# Shaping a minibinder against a predicted peroxiredoxin

Our target was a predicted peroxiredoxin, possibly a single domain of the full protein. The site combined the face of a helix, the neighbouring strands and nearby loops, offering hydrophobic side chains bordered by lysines.

Target sequence: MTTHYDYVGTIFENETNPNKPTVAFTLANKVLEKGYSATILLMVDAVSLAIPGKVDNIDIGTPFGGLKALQEAFIEKGGKILVCKACMVHNKITPEQIDSRFDIIDGGEVIDLIMNAKGSLQIS

Starting binder, 66 residues: MSDDSSDEAADTEAFLDILADAILDGRASQAQVQRLFELFIDYLDNGGSPDGYDEFMRALREIESS

The two are predicted to dock like this:
Amino acid sequence: MTTHYDYVGTIFENETNPNKPTVAFTLANKVLEKGYSATILLMVDAVSLAIPGKVDNIDIGTPFGGLKALQEAFIEKGGKILVCKACMVHNKITPEQIDSRFDIIDGGEVIDLIMNAKGSLQIS
Amino acid sequence: MSDDSSDEAADTEAFLDILADAILDGRASQAQVQRLFELFIDYLDNGGSPDGYDEFMRALREIESS
Repeated sequence: MTTHYDYVGTIFENETNPNKPTVAFTLANKVLEKGYSATILLMVDAVSLAIPGKVDNIDIGTPFGGLKALQEAFIEKGGKILVCKACMVHNKITPEQIDSRFDIIDGGEVIDLIMNAKGSLQIS
Repeated sequence: MSDDSSDEAADTEAFLDILADAILDGRASQAQVQRLFELFIDYLDNGGSPDGYDEFMRALREIESS
């Protein structure tokens, strides 16, 4: 039912490379502003960004906003943040530890999302 | 009014806007989109050097003129 988004941005890196998640959410916000649907998919090390507080102090400076603000704006505009189940298990992150607004998906759902999108970008 | 420093911020905003359009319209291939994104990230990783900025702007113009 909610398995189609026009844009899928997949993030693989966490706060140790803050430029990538920051630019990824900035681009995803622009997709929403253009009237398209968008999702951000957190995979591998990026699943740690789903833990509340992790993004609060990530700010790479002007002209970009802080990552927390970008993430909040994305959600407010109707964007969806998804977290890879297998990657959570690998990193020993439980569903109780992630932001309740994020949804957990499996590999089959990841493939379906990417195959049905108008465009996607892998931010690694 | 508009000065050199504000031109870089405006160019960054325009770049991401054009990239989003290219992704959604299919004007650029997946490889072109991915390459351009990586050039922009490299520019940011290197502290915004003038040479890095010129390189990503050149790549952006190649997409616009293709």

Nobody made or assayed these binders, so every structure and outcome here was computed rather than measured.

At the start, the binder's first helix lay along target T26, K30 and K34, while its second met target V23 and the strand from S120 to I123. A script chose the mutations, and each variant was compared with the best so far, which we will call the working design.

## 1. A20V and I41F

A20V with I41F was predicted to strengthen binding and became the working design. On the first helix, alanine had touched target K34, and valine reached K30 and V31 too. On the second, phenylalanine kept isoleucine's contact with target V23 and exchanged K20 for N19, I60 and F64. Both larger side chains plausibly filled space, though we cannot divide the credit.

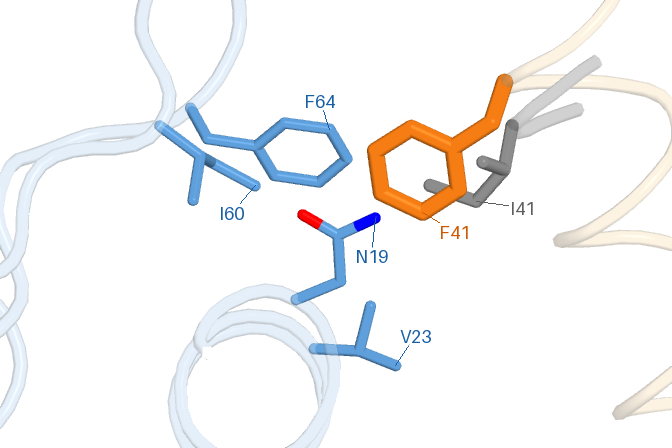
I41F, with the old binder laid onto the new pose, shows the old side chain in gray, the new in orange, and target N19, V23, I60 and F64 in blue. Here and below, any dashes link polar atoms that lie close in one sampled model; the text goes by what most predictions agree on, which may be fewer bonds.

## 2. L16E, V20P and D21N

With L16E, V20P and D21N, the modelled interface deteriorated sharply. These first-helix positions had covered target T26, K30 and V31 and formed a salt bridge to K34. The variant could not be placed reliably, so we can only infer that proline disturbed the helix or that losing the packing and charge pairing hurt.

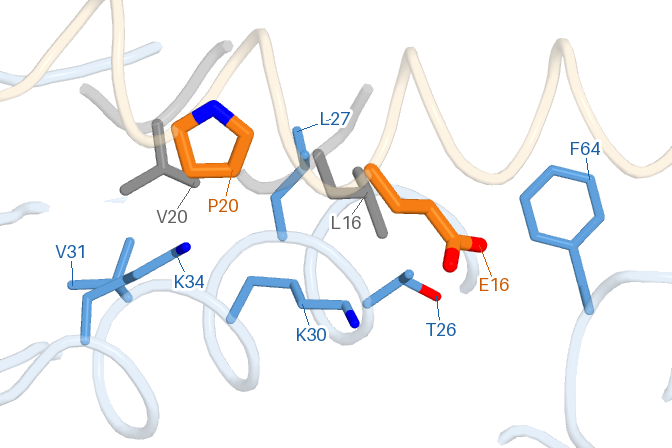
V20P and L16E are shown with target T26, L27, K30, V31, K34 and F64.

## 3. D17S and L24R

D17S and L24R made a far poorer predicted binder. Binder D17 had paired with target K34, and L24 had rested against Y7 and Y36. No dependable pose emerged, but removing an acid and adding arginine may have been unfavourable beside the target's lysines.

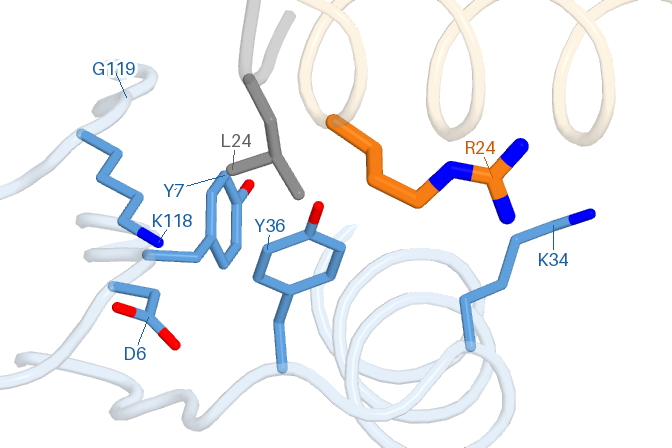
L24R is shown with target Y7, K34, Y36 and K118.

## 4. L16M, I23V and F37L

L16M, I23V and F37L came out ahead in the prediction, and all were carried forward. Flexible methionine added target L27 and F64 to leucine's contacts with T26 and K30. The binder's new valine kept target Y7 and G119 and gained S120 and L121, while position 37 shifted from target V23 and L27 to L121 and I123. Together, the smaller side chains may have let the binder settle against the strand.

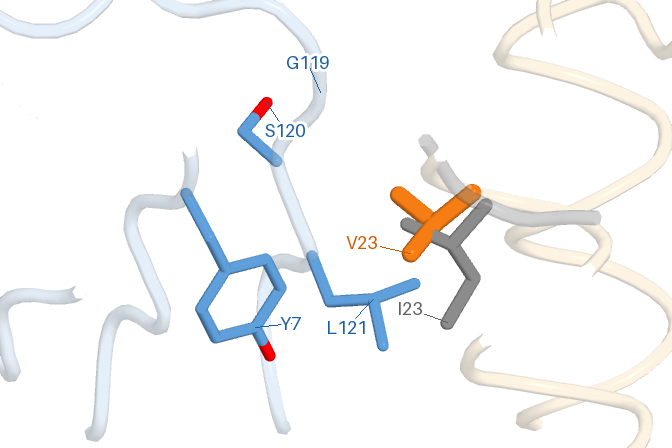
I23V appears beside target Y7, G119, S120 and L121.

## 5. E8F, T12S and S29T

E8F, T12S and S29T were predicted to weaken binding. Phenylalanine gained a contact with target P63, but where T12 had packed against P63 and F64, serine only grazed P63. Loop position 29 stayed off the interface. Losing threonine's methyl group at position 12 was a plausible cost.

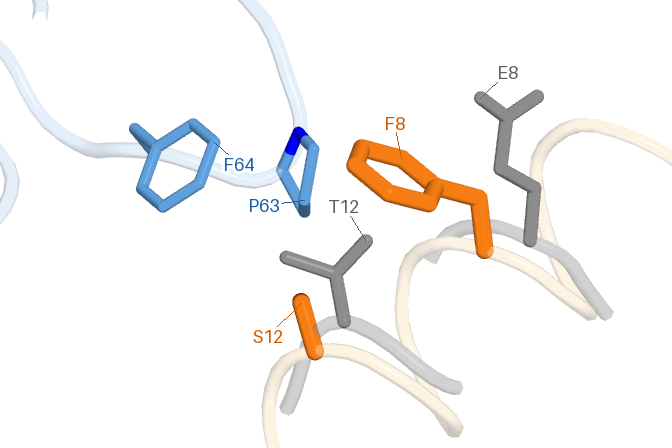
T12S and E8F appear with target P63 and F64.

## 6. V23A and F41V

The V23A and F41V variant came out behind in the prediction. Alanine retained only target L121 from valine's strand contacts. Binder F41, which by now lay against target N19, K20, V23 and I123, gave way to a valine touching only K20. Both replacements probably left space unfilled.

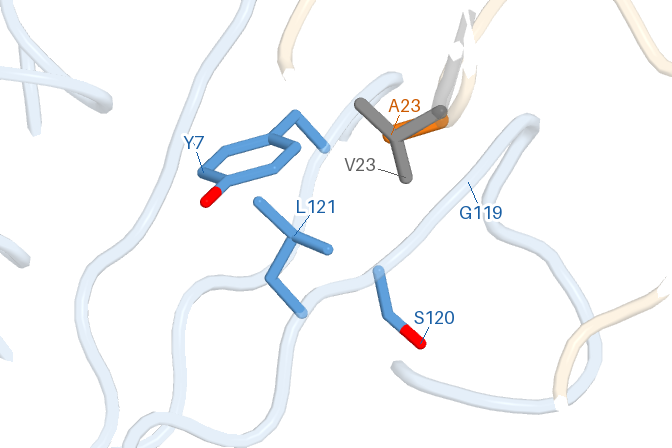
V23A is drawn with target Y7, G119, S120 and L121.

## 7. E8F, L60Y and S66Q

E8F, L60Y and S66Q gave a better predicted binder, our new working design. Glutamate had made no lasting contact, whereas phenylalanine met target P63, this time with binder T12 intact. Aromatic rings stack well on proline, making that an attractive explanation. Positions 60, on the third helix, and 66, at the tail, stayed off the target, although indirect contributions remained possible.

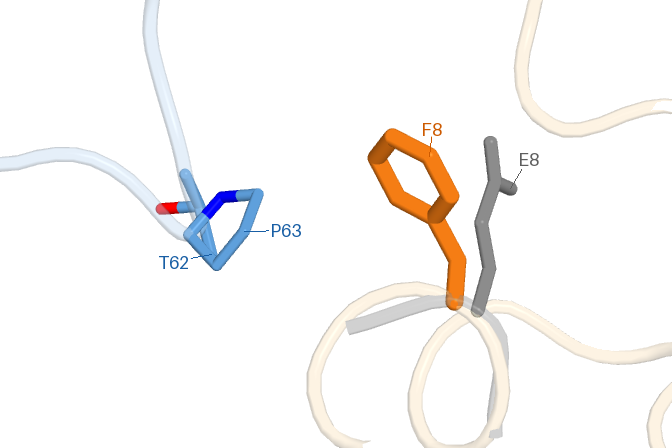
E8F is shown beside target T62 and P63.

## 8. A9L, L19A and D21L

The modelled interface deteriorated greatly under A9L, L19A and D21L. Position 9 still touched target P63, and position 19 went from brushing L27 to packing against Y7 and L27. Leucine at 21 abolished the salt bridge to target K34. That loss may have mattered, as may a shift of the helix around the smaller alanine.

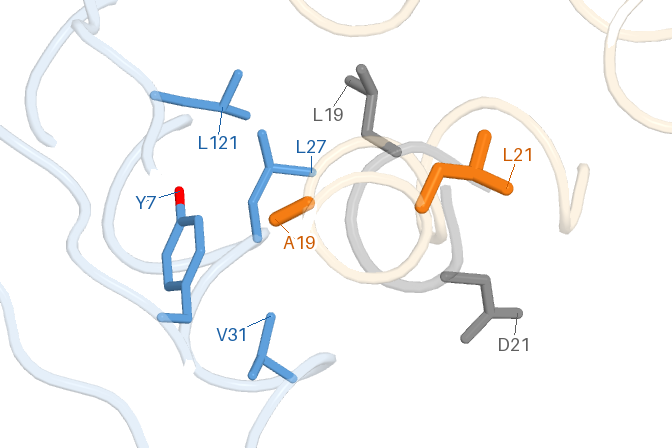
L19A and D21L appear with target Y7, L27, V31 and L121, the old binder overlaid on the new pose.

## 9. S2R, Q30H and E62A

S2R, Q30H and E62A left predicted binding about the same and were not kept. Histidine preserved glutamine's hydrogen bond to the backbone of target S120, suggesting that either could serve. Positions 2 and 62 had no persistent target contact before or after.

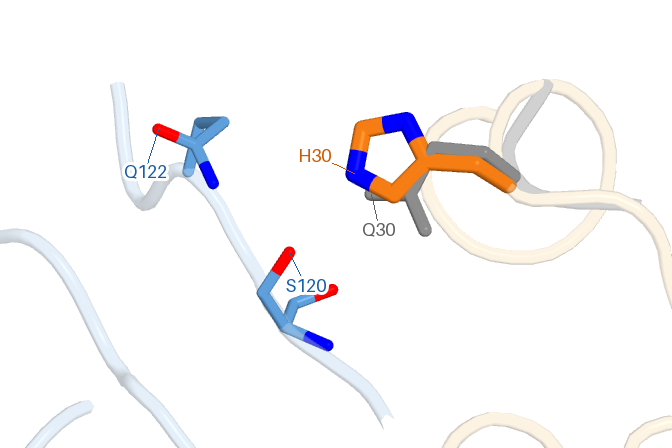
Q30H is drawn with target S120 and Q122.

## 10. V23A, Q34S and F41R

Combining V23A, Q34S and F41R produced a poorer predicted binder. Alanine again held only target L121, and the short serine lost glutamine's packing and backbone hydrogen bond with Q122. Arginine replaced the ring's hydrophobic contacts with a positive charge near target K20. Any of these could have contributed.

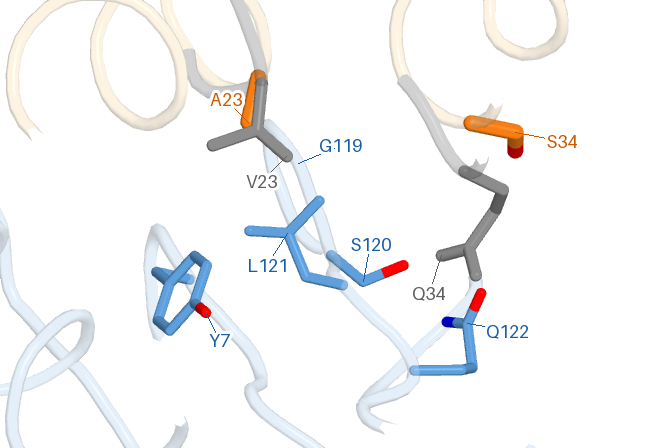
V23A and Q34S appear with target Y7 and G119 through Q122.

## 11. D4S and S6A

D4S and S6A came out roughly level in the prediction, so the working design stood. Both sat near the binder's amino terminus, where neither old nor new side chains engaged the target.

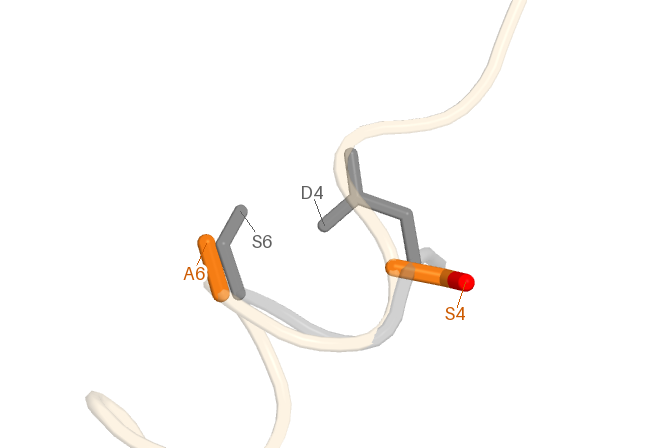
D4S and S6A are shown with no target residue near enough to draw.

## 12. F41Y and D45S

F41Y with D45S was predicted to weaken binding greatly. Tyrosine kept phenylalanine's partners, but serine lost aspartate's hydrogen bond to target N19. That bond may have been important, or the added hydroxyl may have been costly to bury; the contacts could not settle which.

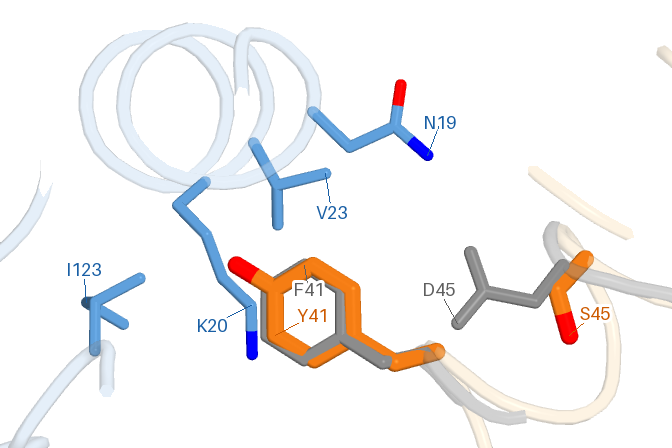
F41Y and D45S appear beside target N19, K20, V23 and I123.

## 13. D21G, L37K and F41N

D21G, L37K and F41N fell far behind in the prediction. Glycine lost the salt bridge to target K34. Lysine kept target L121 and hydrogen-bonded to the Q122 backbone but lost I123, while asparagine merely skimmed K20 and S124. The new polar contact apparently could not repay the lost packing and charge pairing.

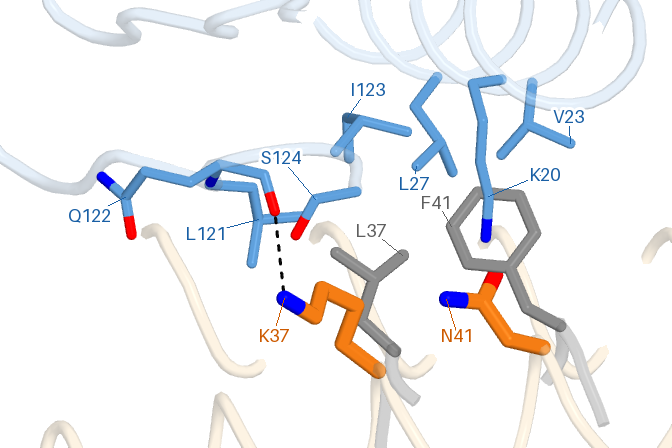
L37K and F41N are drawn with target K20, V23, L27 and L121 through S124.

## 14. F8M, M16Q and F41L

Predicted binding hardly changed with F8M, M16Q and F41L, and the working design stayed. Methionine still met target P63, glutamine kept T26, L27 and K30 while losing F64, and leucine held only target V23. Gains elsewhere may have compensated: binder D17 paired with target K34, and binder L19 packed against L27 and L121.

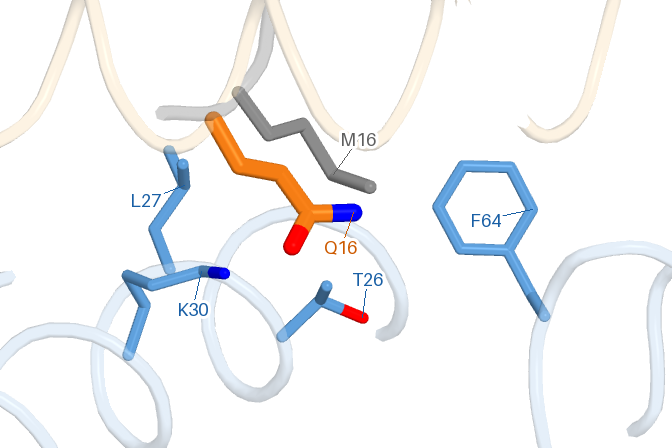
M16Q is shown with target T26, L27, K30 and F64.

## 15. A9Q, L19Y and Q30F

A9Q, L19Y and Q30F yielded a much poorer predicted binder. Position 9 kept target P63, but phenylalanine could not supply glutamine's hydrogen bond to the S120 backbone. Tyrosine packed against target L27 and L121 while binder V23 and V33 lost L121, suggesting that the bulky ring displaced its neighbours.

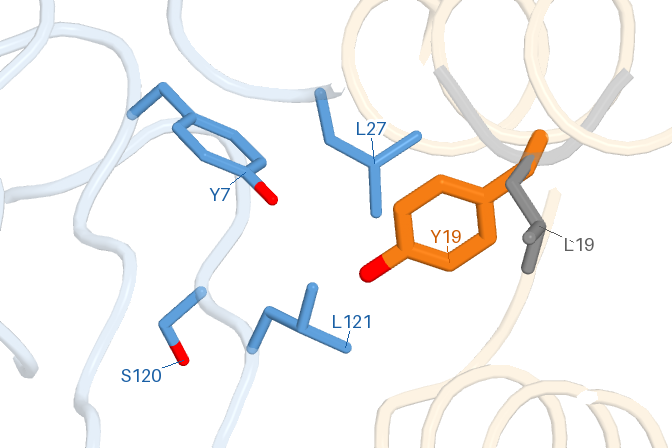
L19Y appears among target Y7, L27, S120 and L121.

## 16. L37F and F41T

With L37F and F41T, the modelled interface deteriorated. Phenylalanine added target V23 and L27 to leucine's contacts, but threonine only brushed K20, and binder V23 and V33 lost target L121. Extra bulk at 37 seemingly did not replace a large hydrophobic residue at 41.

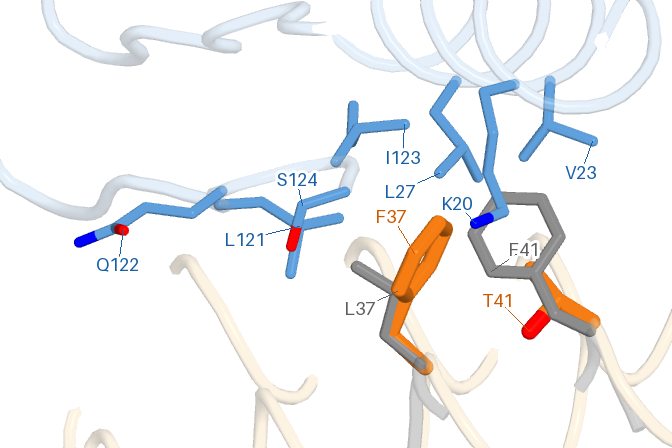
L37F and F41T are shown with target K20, V23, L27, L121 and I123.

## 17. L19R and L37E

L19R and L37E came out far behind in the prediction. Arginine lay against target L27, which leucine had only grazed. Glutamate kept target I123 and hydrogen-bonded to the S124 backbone but lost L121, and binder Q34 let go of target Q122. Burying charges on this hydrophobic patch was the likely penalty.

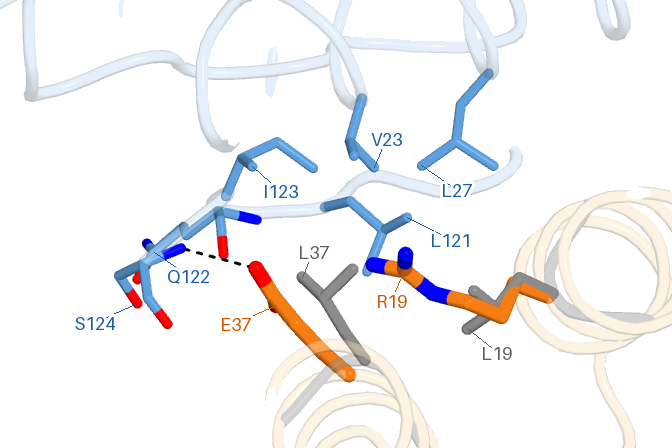
L37E and L19R appear with target V23, L27 and L121 through S124.

## What the predictions favored

Variant 7 was the best overall and a far better predicted binder than the start. It carried E8F, L16M, A20V, I23V, F37L, I41F, L60Y and S66Q, and its interface was modelled with confidence.

Final sequence: MSDDSSDFAADTEAFMDILVDAVLDGRASQAQVQRLLELFFDYLDNGGSPDGYDEFMRAYREIESQ

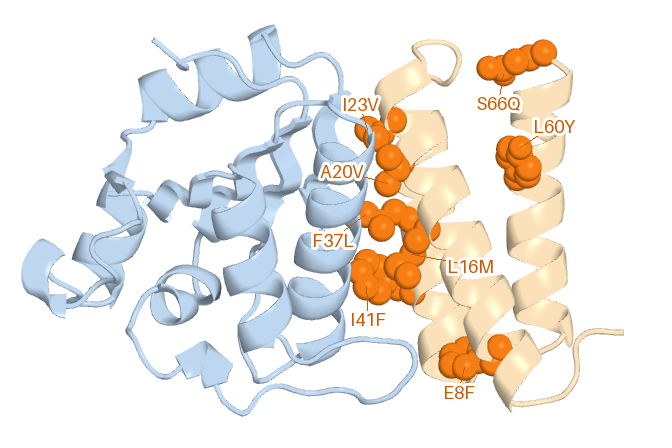
The final complex shows the target in pale blue and the binder in pale orange, with side chains changed from the start as orange spheres.

Because mutations came in groups, our lessons about single positions remained inferences. On the binder's first helix, the predictions favored phenylalanine at 8 and threonine at 12 against the target's P63 loop, a long uncharged side chain at 16, and compact valines at 20 and 23, with leucine retained at 24. On the second, they favored leucine at 37 against target L121 and I123, and a large hydrophobic residue at 41 over target V23, with phenylalanine retained and leucine tolerated.

Around that core, they favored binder acids at 17 and 21 facing target K30 and K34, hydrogen-bonding side chains at 30 and 34 for the strand's backbone, and aspartate at 45 for target N19. The changes to avoid, as far as these predictions went, were charges at binder positions 19, 24, 37 or 41, proline within the first helix, undersized residues at 12, 23 or 41, large size changes at 19, and removal of the polar contacts around the rim.